User: Which surface of the target does this antibody Fv cover? The target is an Acidobacteriota protein with an antitoxin Xre/MbcA/ParS-like toxin-binding domain.

Target sequence: MTSPAAVARLVPVIAHAVAVFGDEQKATHWLSTPLPLLDNRAPAELLVTDDGIELVERTLTRIEHNIPS

Starting heavy and light chains: VH: EVQLLESGGGLVQPGGSLRLSCAASGIDDIDDYNMYWVRQAPGKGLEWIGSIQGILFVTTYYADSAKGRFTISRDNSKNTLYLQMNSLRAEDTAVYYCARNHGSSPDEMGLWGQGTLVTVSS VL: DIQMTQSPSSLSASVGDRVTITCQASESISSNSLAWYQQKPGKAPKLLIYRASTLESGVPSRFSGSGSGTDFTLTISSLQPEDFATYYCQQRYSYPGPYWTFGGGTKVEIK

Predicted starting complex, target first:
Amino acid sequence: MTSPAAVARLVPVIAHAVAVFGDEQKATHWLSTPLPLLDNRAPAELLVTDDGIELVERTLTRIEHNIPS
Amino acid sequence: EVQLLESGGGLVQPGGSLRLSCAASGIDDIDDYNMYWVRQAPGKGLEWIGSIQGILFVTTYYADSAKGRFTISRDNSKNTLYLQMNSLRAEDTAVYYCARNHGSSPDEMGLWGQGTLVTVSS
Amino acid sequence: DIQMTQSPSSLSASVGDRVTITCQASESISSNSLAWYQQKPGKAPKLLIYRASTLESGVPSRFSGSGSGTDFTLTISSLQPEDFATYYCQQRYSYPGPYWTFGGGTKVEIK
């Protein structure tokens, strides 16, 4: 079980992913999928460090701003 | 103090199986980290065997030498990482280390256990 | 697949000497994926440097790392008796899938 401190740190990025992709299943899939733009890492692999959380957040922000309405 | 302790090594015949354990102490939850298995044959260099990556959503990766024969898992209730080794061969003889990622970087092995020796011999 | 070649495979030096160990990748790699480890006989490896040049906490300042592309260097500015060890470079290769590769090692002996 992920520690309480780790859960608190991760809630904002998970919520952001859900908001960007529109549902929990799509967000979960994205978080668990190795991505070329992340040097073939899944976002969840990066979330183990503060710098990795920041990179994932910046990535979500870029996707959010480029999604057609 | 955070420590990793491997166990389960020993003598096994070719074709046999062993399960190695890596017990973490001083760490709140091993599921919060990227974890690695690295081996070192006697008198030889270090070889990455596999890893379990990610927080909340995990992926395992394996070296070609381990694929199809070795399985990495973890049991959060025991704060323990496992390496299940099947179809063992003489070339699998090595000291097996577990390791955890560095606190500032996901790809480097910042904390290591002491190692456990596996000998595969007739 | 990326190969990591360390040079030299072994060396002998006196206390106080400047020691340079090199690690050469078969393809250009990110400096952010290059690390150096020290291993003393009978012990587990210990991380010295990550991201090619960032010194791990508690590691003496006589250790430094540099390099980019295919060529990376670990330097010990003034060798001490406790620096007798084998040194390994390591990097993460990303394609076709992730793979962690260690160099062959450099054994440092004190004269």
């Amino acid at each position: 079980m992920t520690s309480p401190a780790a859960v608190a740190r991760l809630v904002p990025v998970i919520a952001h992913a859900v908001a960007v992709f529109g549902d929990e299943q799509k967000a979960t899939h994205w978080l668990s999928t190795p991505l070329p733009l992340l040097d073939n890492r899944a976002p969840a692999e990066l979330l183990v460090t503060d710098d990795g959380i920041e990179l994932v957040e910046r990535t979500l922000t870029r996707i959010e701003h480029n999604i057609p309405s | 103090e955070v420590q990793l302790l491997e166990s389960g090594g020993g003598l096994v015949q070719p074709g046999g199986s062993l399960r190695l354990s890596c017990a973490a102490s001083g760490i709140d939850d091993i599921d919060d980290y990227n974890m690695y298995w690295v081996r070192q044959a006697p008198g030889k260099g270090l070889e990455w065997i596999g890893s379990i990556q990610g927080i909340l959503f995990v992926t395992t990766y394996y070296a070609d030498s381990a694929k199809g024969r070795f399985t990495i898992s973890r049991d959060n209730s025991k704060n323990t990482l496992y390496l299940q080794m099947n179809s063992l061969r003489a070339e699998d003889t090595a000291v097996y280390y577990c390791a955890r990622n560095h606190g500032s970087s996901p790809d480097e092995m910042g904390l290591w256990g002491q190692g456990t020796l596996v000998t595969v011999s007739s | 697949d990326i190969q990591m070649t360390q040079s030299p495979s072994s060396l002998s030096a006196s206390v106080g000497d400047r020691v340079t160990i090199t690690c050469q990748a078969s393809e250009s790699i990110s400096s952010n994926s290059l690390a150096w480890y020290q291993q003393k006989p009978g012990k587990a490896p210990k991380l010295l440097i990550y991201r090619a040049s960032t010194l791990e906490s508690g590691v003496p300042s006589r250790f430094s790392g540099s390099g980019s592309g295919t060529d990376f260097t670990l330097t010990i500015s003034s060798l001490q008796p406790e620096d007798f060890a084998t040194y390994y470079c390591q990097q993460r290769y990303s394609y076709p899938g992730p793979y962690w590769t260690f160099g062959g090692g450099t054994k440092v002996e004190i004269k």

Reply: The heavy chain covers the target's N-terminal M1 to S3, a largely hydrophobic patch including L10, L31, A44 and V48, and nearby E45. The light chain faces the target's D39 to R41 loop and D51. Numbering is sequential along each chain. All structures and changes in binding here come from computation, not measurement.

User: What does heavy D29→S in CDR-H1 do?

Reply: Predicted affinity rises. The aspartate only grazes target M1, T2 and S3, and serine grazes M1 and S3, so the contacts don't explain the gain. Removing a charge from this very acidic loop may help. This design becomes the reference, the best so far, on which the next step builds.

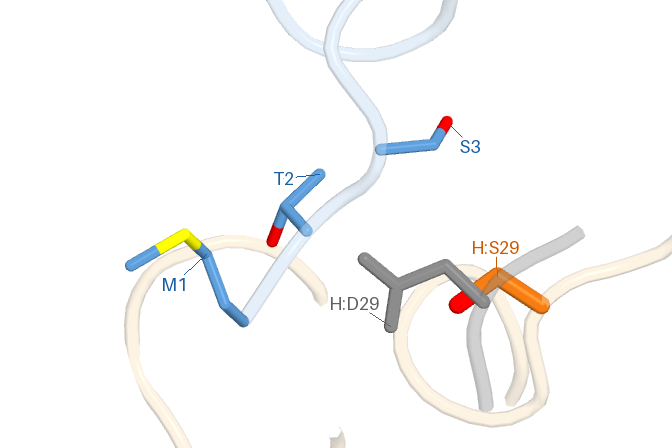
Heavy D29→S near target M1, T2 and S3, with the old side chain gray, the new one orange and target residues blue. These views use one predicted model apiece and draw its polar contacts as dashes; the description keeps to bonds found in a majority of the models.

User: And heavy L56→I in CDR-H2?

Reply: Predicted affinity falls. Leucine rests against target T2, L10 and I14, while isoleucine keeps only L10. Branching closer to the backbone probably limits its reach across this patch. L56 stays.

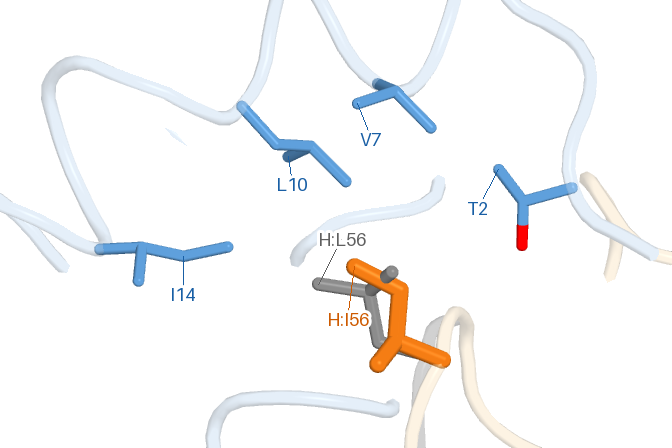
Heavy L56→I with target T2, L10 and I14.

User: What about heavy I55→V together with light R92→L?

Reply: There is a large fall in predicted affinity, and the complex cannot be modelled reliably. In the reference, I55 nestles among target T2, L10, L47 and V48, with a backbone hydrogen bond to A44. R92, in CDR-L3, hydrogen-bonds to the backbone of target D39 and N40, which leucine's side chain cannot do. Either replacement could be responsible, and neither is kept.

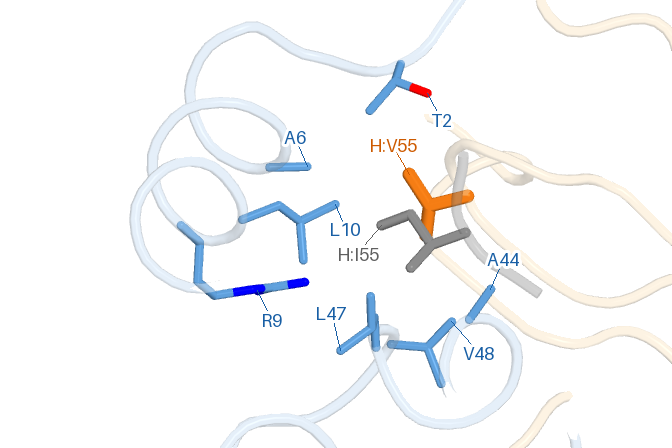
Heavy I55→V among target T2, L10, L47 and V48.

User: How does heavy P106→M in CDR-H3 fare?

Reply: Predicted affinity falls sharply, with no dependable placement of the antibody. Proline makes only glancing contact with target R41, E45, L46, V48 and T49. Its ring may hold the loop in shape, or methionine may be too long for the space. P106 remains.

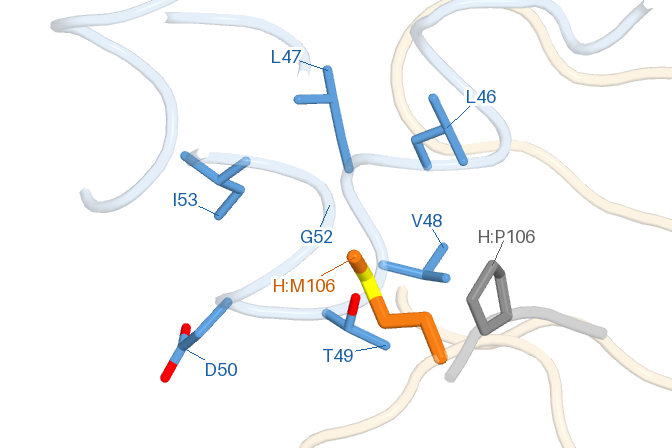
Heavy P106→M, laid onto the reference pose, near target L46, V48 and T49.

User: Suppose heavy N34→S is combined with heavy L56→I?

Reply: Predicted affinity falls a long way, and the binding geometry becomes uncertain. N34, in CDR-H1, hydrogen-bonds to the backbone of target E45 and leans on V48; serine may be too short to do so. L56→I is already unfavorable alone, but the greater loss here suggests serine adds to the damage. Both are dropped.

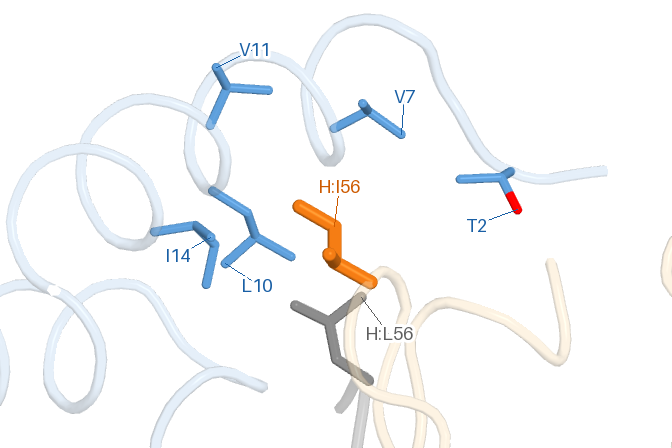
Heavy L56→I, one of the paired replacements, near target T2, L10 and I14.

User: What happens with heavy N34→A alone?

Reply: Predicted affinity falls steeply, leaving no trustworthy model of the complex. Alanine has no side-chain donor for the target's E45 backbone and less bulk to offer V48. This step isolates position 34, and suggests those contacts help seat the antibody. The reference keeps N34.

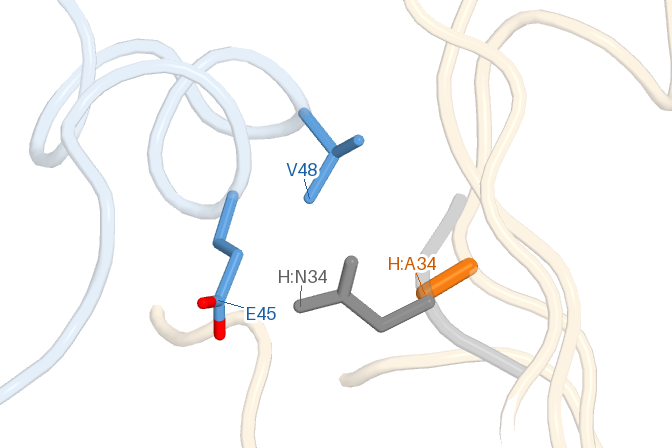
Heavy N34→A beside target E45 and V48.

User: And heavy Y33→L with heavy N34→Y?

Reply: The pair brings a large fall in predicted affinity and no reliable arrangement of the chains. Y33 only brushes target V48, though its ring could support the loop. Tyrosine at 34 may be too long to bond with the target's E45 backbone as asparagine does. The effects cannot be separated, and both are discarded.

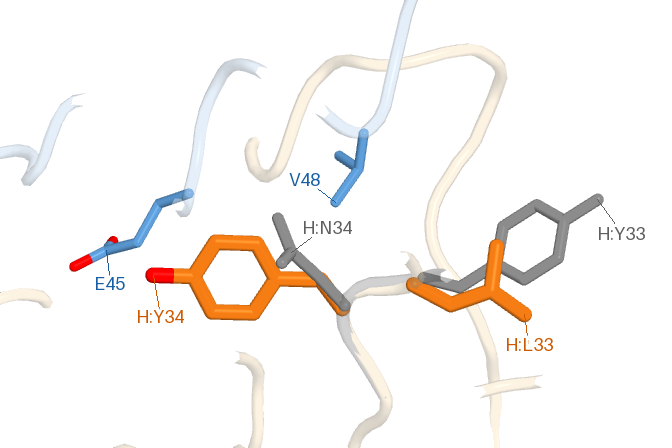
Heavy Y33→L and N34→Y, laid onto the reference pose, near target E45 and V48.

User: What comes of heavy D32→Q with heavy N34→H?

Reply: Predicted affinity rises. Histidine keeps the hydrogen bond to the target's E45 backbone and the V48 contact, and also lies against E45. Glutamine gives up the aspartate's hydrogen bonds to target S3 and rests on A6, while heavy D31 switches from target M1 to S3. A compact ring with a hydrogen-bond donor plausibly suits position 34, but the credit belongs to the pair. Both enter the reference.

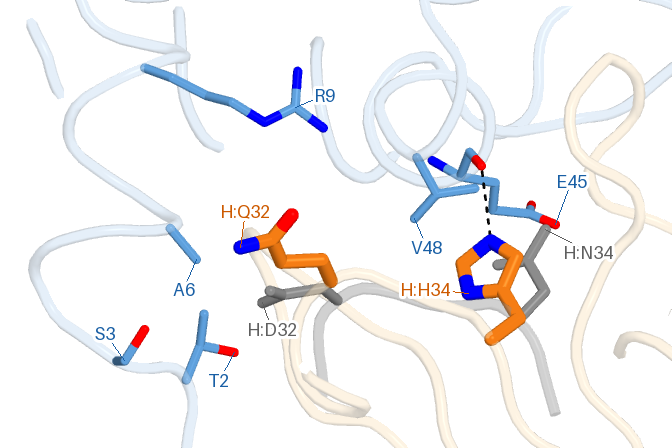
Heavy D32→Q and N34→H with target S3, A6, E45 and V48.

User: How about heavy H34→Y with heavy Q53→P?

Reply: Predicted affinity falls heavily, and the antibody's position is unresolved. Tyrosine may overfill the space histidine occupies by target E45 and V48. Q53 just skims E45, but proline could distort CDR-H2. Tyrosine at 34 has not been tested alone, so the cause remains open. The reference stands.

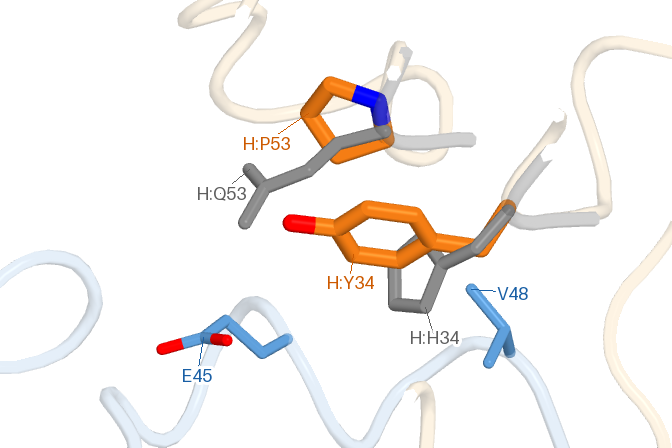
Heavy H34→Y and Q53→P near target E45 and V48.

User: What if heavy Q32→D accompanies heavy S104→R?

Reply: Predicted affinity rises. In CDR-H3, serine scarcely reaches target T49 and D51, whereas the long, positive arginine forms a salt bridge with D51. The restored D32 trades the target A6 contact for hydrogen bonds to S3, and heavy S29 and D31 bond to the backbone of target M1. The salt bridge is a plausible contributor, though it is not isolated. The new reference carries D32 and R104, along with S29 and H34.

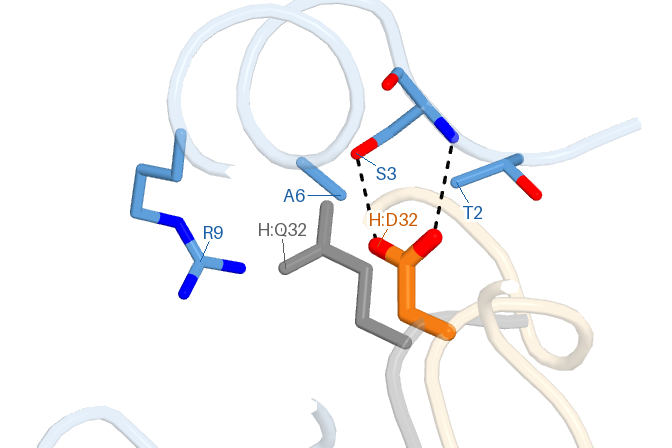
Heavy Q32→D near target T2, S3 and A6.

User: And heavy I55→T with light S33→L?

Reply: Predicted affinity is essentially unchanged. Threonine keeps target L10 and V48 but loses L47 and a backbone hydrogen bond to T2. In CDR-L1, leucine exchanges serine's hydrogen bond to target R41 for contact with D39 and R41. Losses and gains may cancel. Since threonine is about valine's size, shrinking position 55 seems insufficient to explain the earlier I55→V and R92→L result. Neither replacement is adopted.

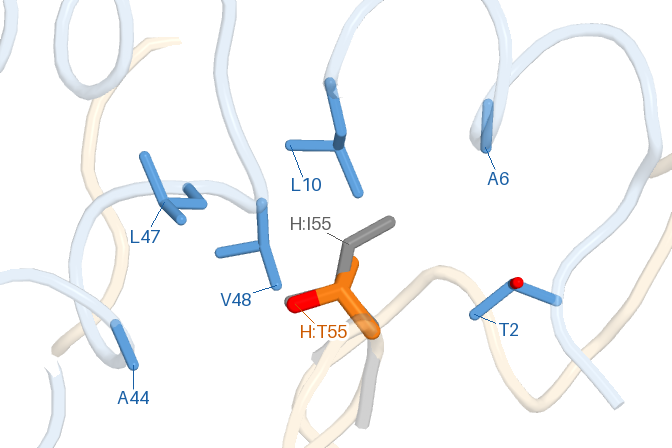
Heavy I55→T among target T2, L10, L47 and V48.

User: What does heavy Y33→F do?

Reply: Predicted affinity holds about level. Both rings touch target V48 only lightly, so the hydroxyl appears dispensable. The reference retains tyrosine.

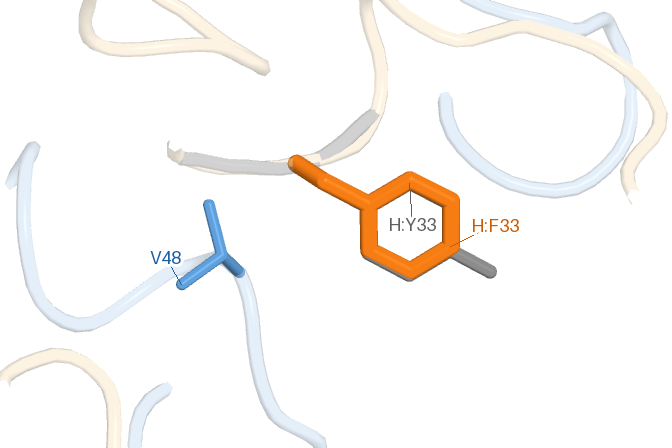
Heavy Y33→F beside target V48.

User: How do heavy D31→T and heavy G54→L fare together?

Reply: They produce a steep fall in predicted affinity. Threonine preserves the aspartate's contacts with target M1. Glycine grazes target V48, and leucine adds only faint contact with T2, A44 and E45. Despite some new packing nearby, heavy S29 loses target M1 and S3, and heavy I55 loses its bond to T2. Bulk at 54 may shift CDR-H2, although D31→T could contribute. Both are rejected.

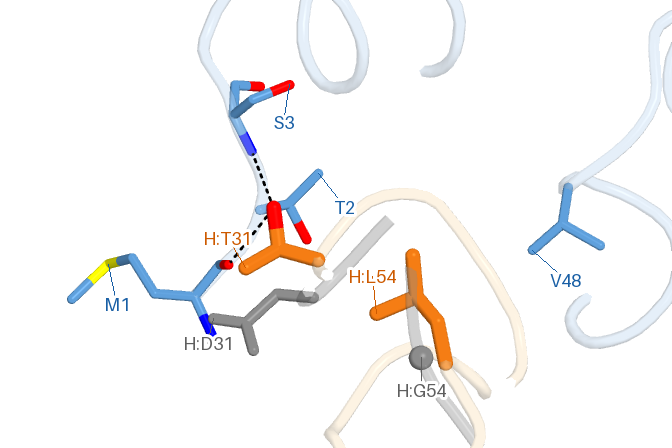
Heavy D31→T and G54→L with target M1, T2, S3 and V48.

User: What about heavy S105→D in CDR-H3?

Reply: Predicted affinity falls markedly. Serine grazes target T49; aspartate also approaches R41, but forms no salt bridge. Light S33 loses its hydrogen bond to R41, while heavy P106 gains contact with target L46. An unpaired charge near heavy D107 may be costly, but the contacts hardly explain so large a loss. S105 stays.

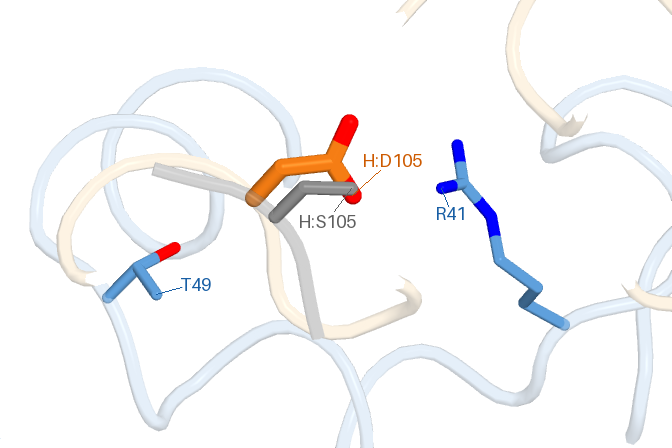
Heavy S105→D near target R41 and T49.

User: And heavy Q53→N with heavy D107→W?

Reply: Predicted affinity falls far, and no convincing complex emerges. In this reference, Q53 hydrogen-bonds to target E45, which the shorter asparagine might not reach. D107 sits near the like-charged E45 but forms a salt bridge with target R41, impossible for a bulky, neutral tryptophan. Either change could matter, and neither goes forward.

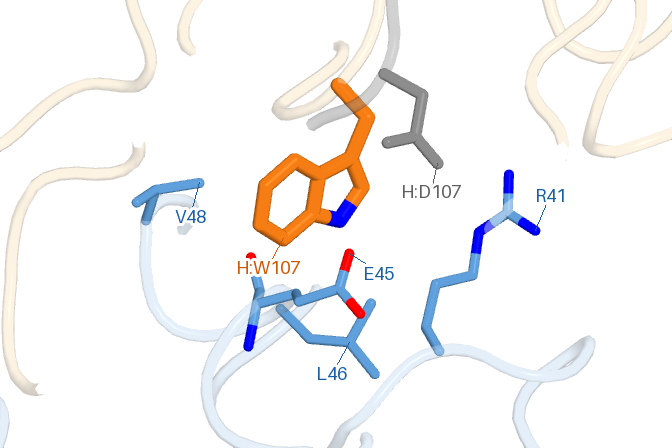
Heavy D107→W, laid onto the reference pose, near target R41, E45, L46 and V48.

User: What follows from heavy D32→L with light R92→F?

Reply: Predicted affinity falls. Leucine swaps hydrogen bonds to target S3 for packing against A5, A6 and R9, while heavy S29 and D31 shift their bonds from target M1 to S3. R92 here lies against target R41, despite their like charges, and forms a salt bridge with E45; phenylalanine merely brushes R41. Glutamine at 32 also gave up S3 in a favorable pair, which casts suspicion on losing R92 without proving it. The reference is retained.

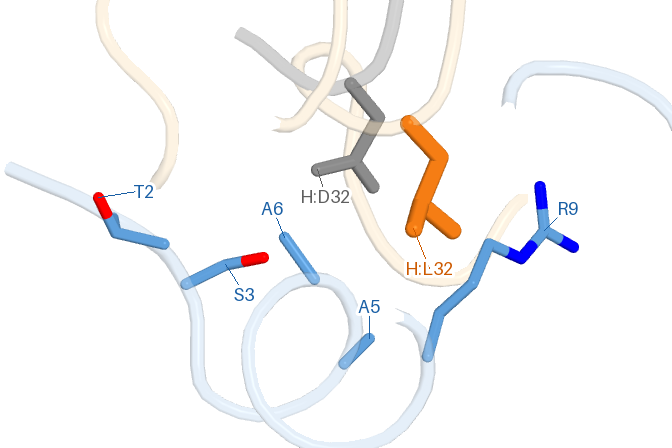
Heavy D32→L with target S3, A5, A6 and R9.

User: How does heavy D28→Y in CDR-H1 turn out?

Reply: There is a large fall in predicted affinity. Aspartate only skims target S3, and tyrosine finds no lasting contact. Heavy S29 loses target M1 and S3, and heavy framework residue N76 loses its bond to the M1 backbone. The aspartate may therefore help shape the loop that holds the target's N-terminus. D28 stays.

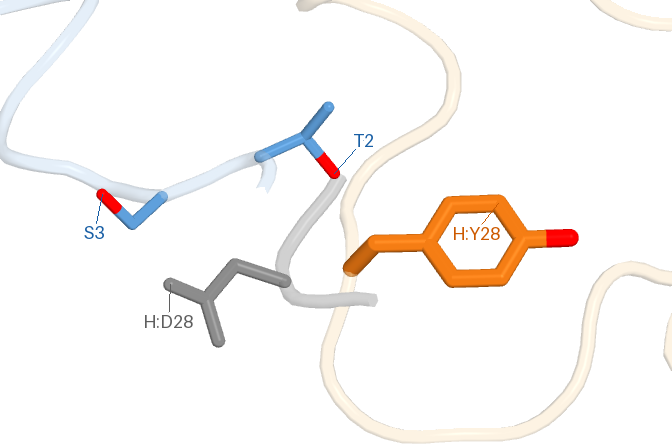
Heavy D28→Y near target T2 and S3.

User: Which design is best overall, and what does this target want?

Reply: The best carries heavy D29→S, N34→H and S104→R, with the light chain unchanged. Its predicted affinity is far above the start's, and its interface is modelled with confidence.

Final sequences: VH: EVQLLESGGGLVQPGGSLRLSCAASGIDSIDDYHMYWVRQAPGKGLEWIGSIQGILFVTTYYADSAKGRFTISRDNSKNTLYLQMNSLRAEDTAVYYCARNHGRSPDEMGLWGQGTLVTVSS VL: DIQMTQSPSSLSASVGDRVTITCQASESISSNSLAWYQQKPGKAPKLLIYRASTLESGVPSRFSGSGSGTDFTLTISSLQPEDFATYYCQQRYSYPGPYWTFGGGTKVEIK

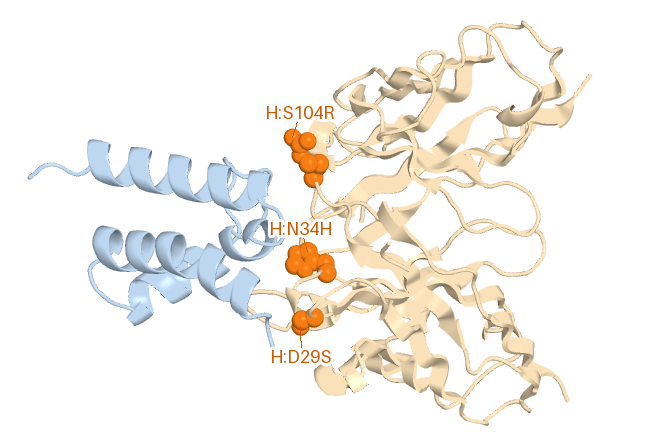
The whole final complex, with the target pale blue, the binder pale orange and side chains that differ from the start as orange spheres.

The predictions favor a hydrophobic CDR-H2 tip. In the final model, heavy I55 meets target L10, L47 and V48, while heavy L56 and F57 cover L31 and A44, although F57 is untested. Heavy position 34 appears to need a medium-sized hydrogen-bond donor, histidine or asparagine, for the target's E45 backbone, with heavy Q53 also bonding to E45.

Around this core, the favored design holds target M1 and S3 with polar heavy S29, D31, D32 and N76. It pairs heavy R104 with target D51, heavy D107 with target R41, and light R92 with target E45, while light-chain serines and an asparagine bond to the target's D39 to R41 loop.

The predictions argue against heavy D28→Y, N34→A, L56→I, S105→D and P106→M, each unfavorable alone. Tyrosine at heavy 34, bulk at heavy 54 or 107, and hydrophobic replacements for light R92 are suspect, though seen only in pairs. Even positions with little target contact, such as heavy 28, 105 and 106, call for caution, perhaps because they shape the binding loops.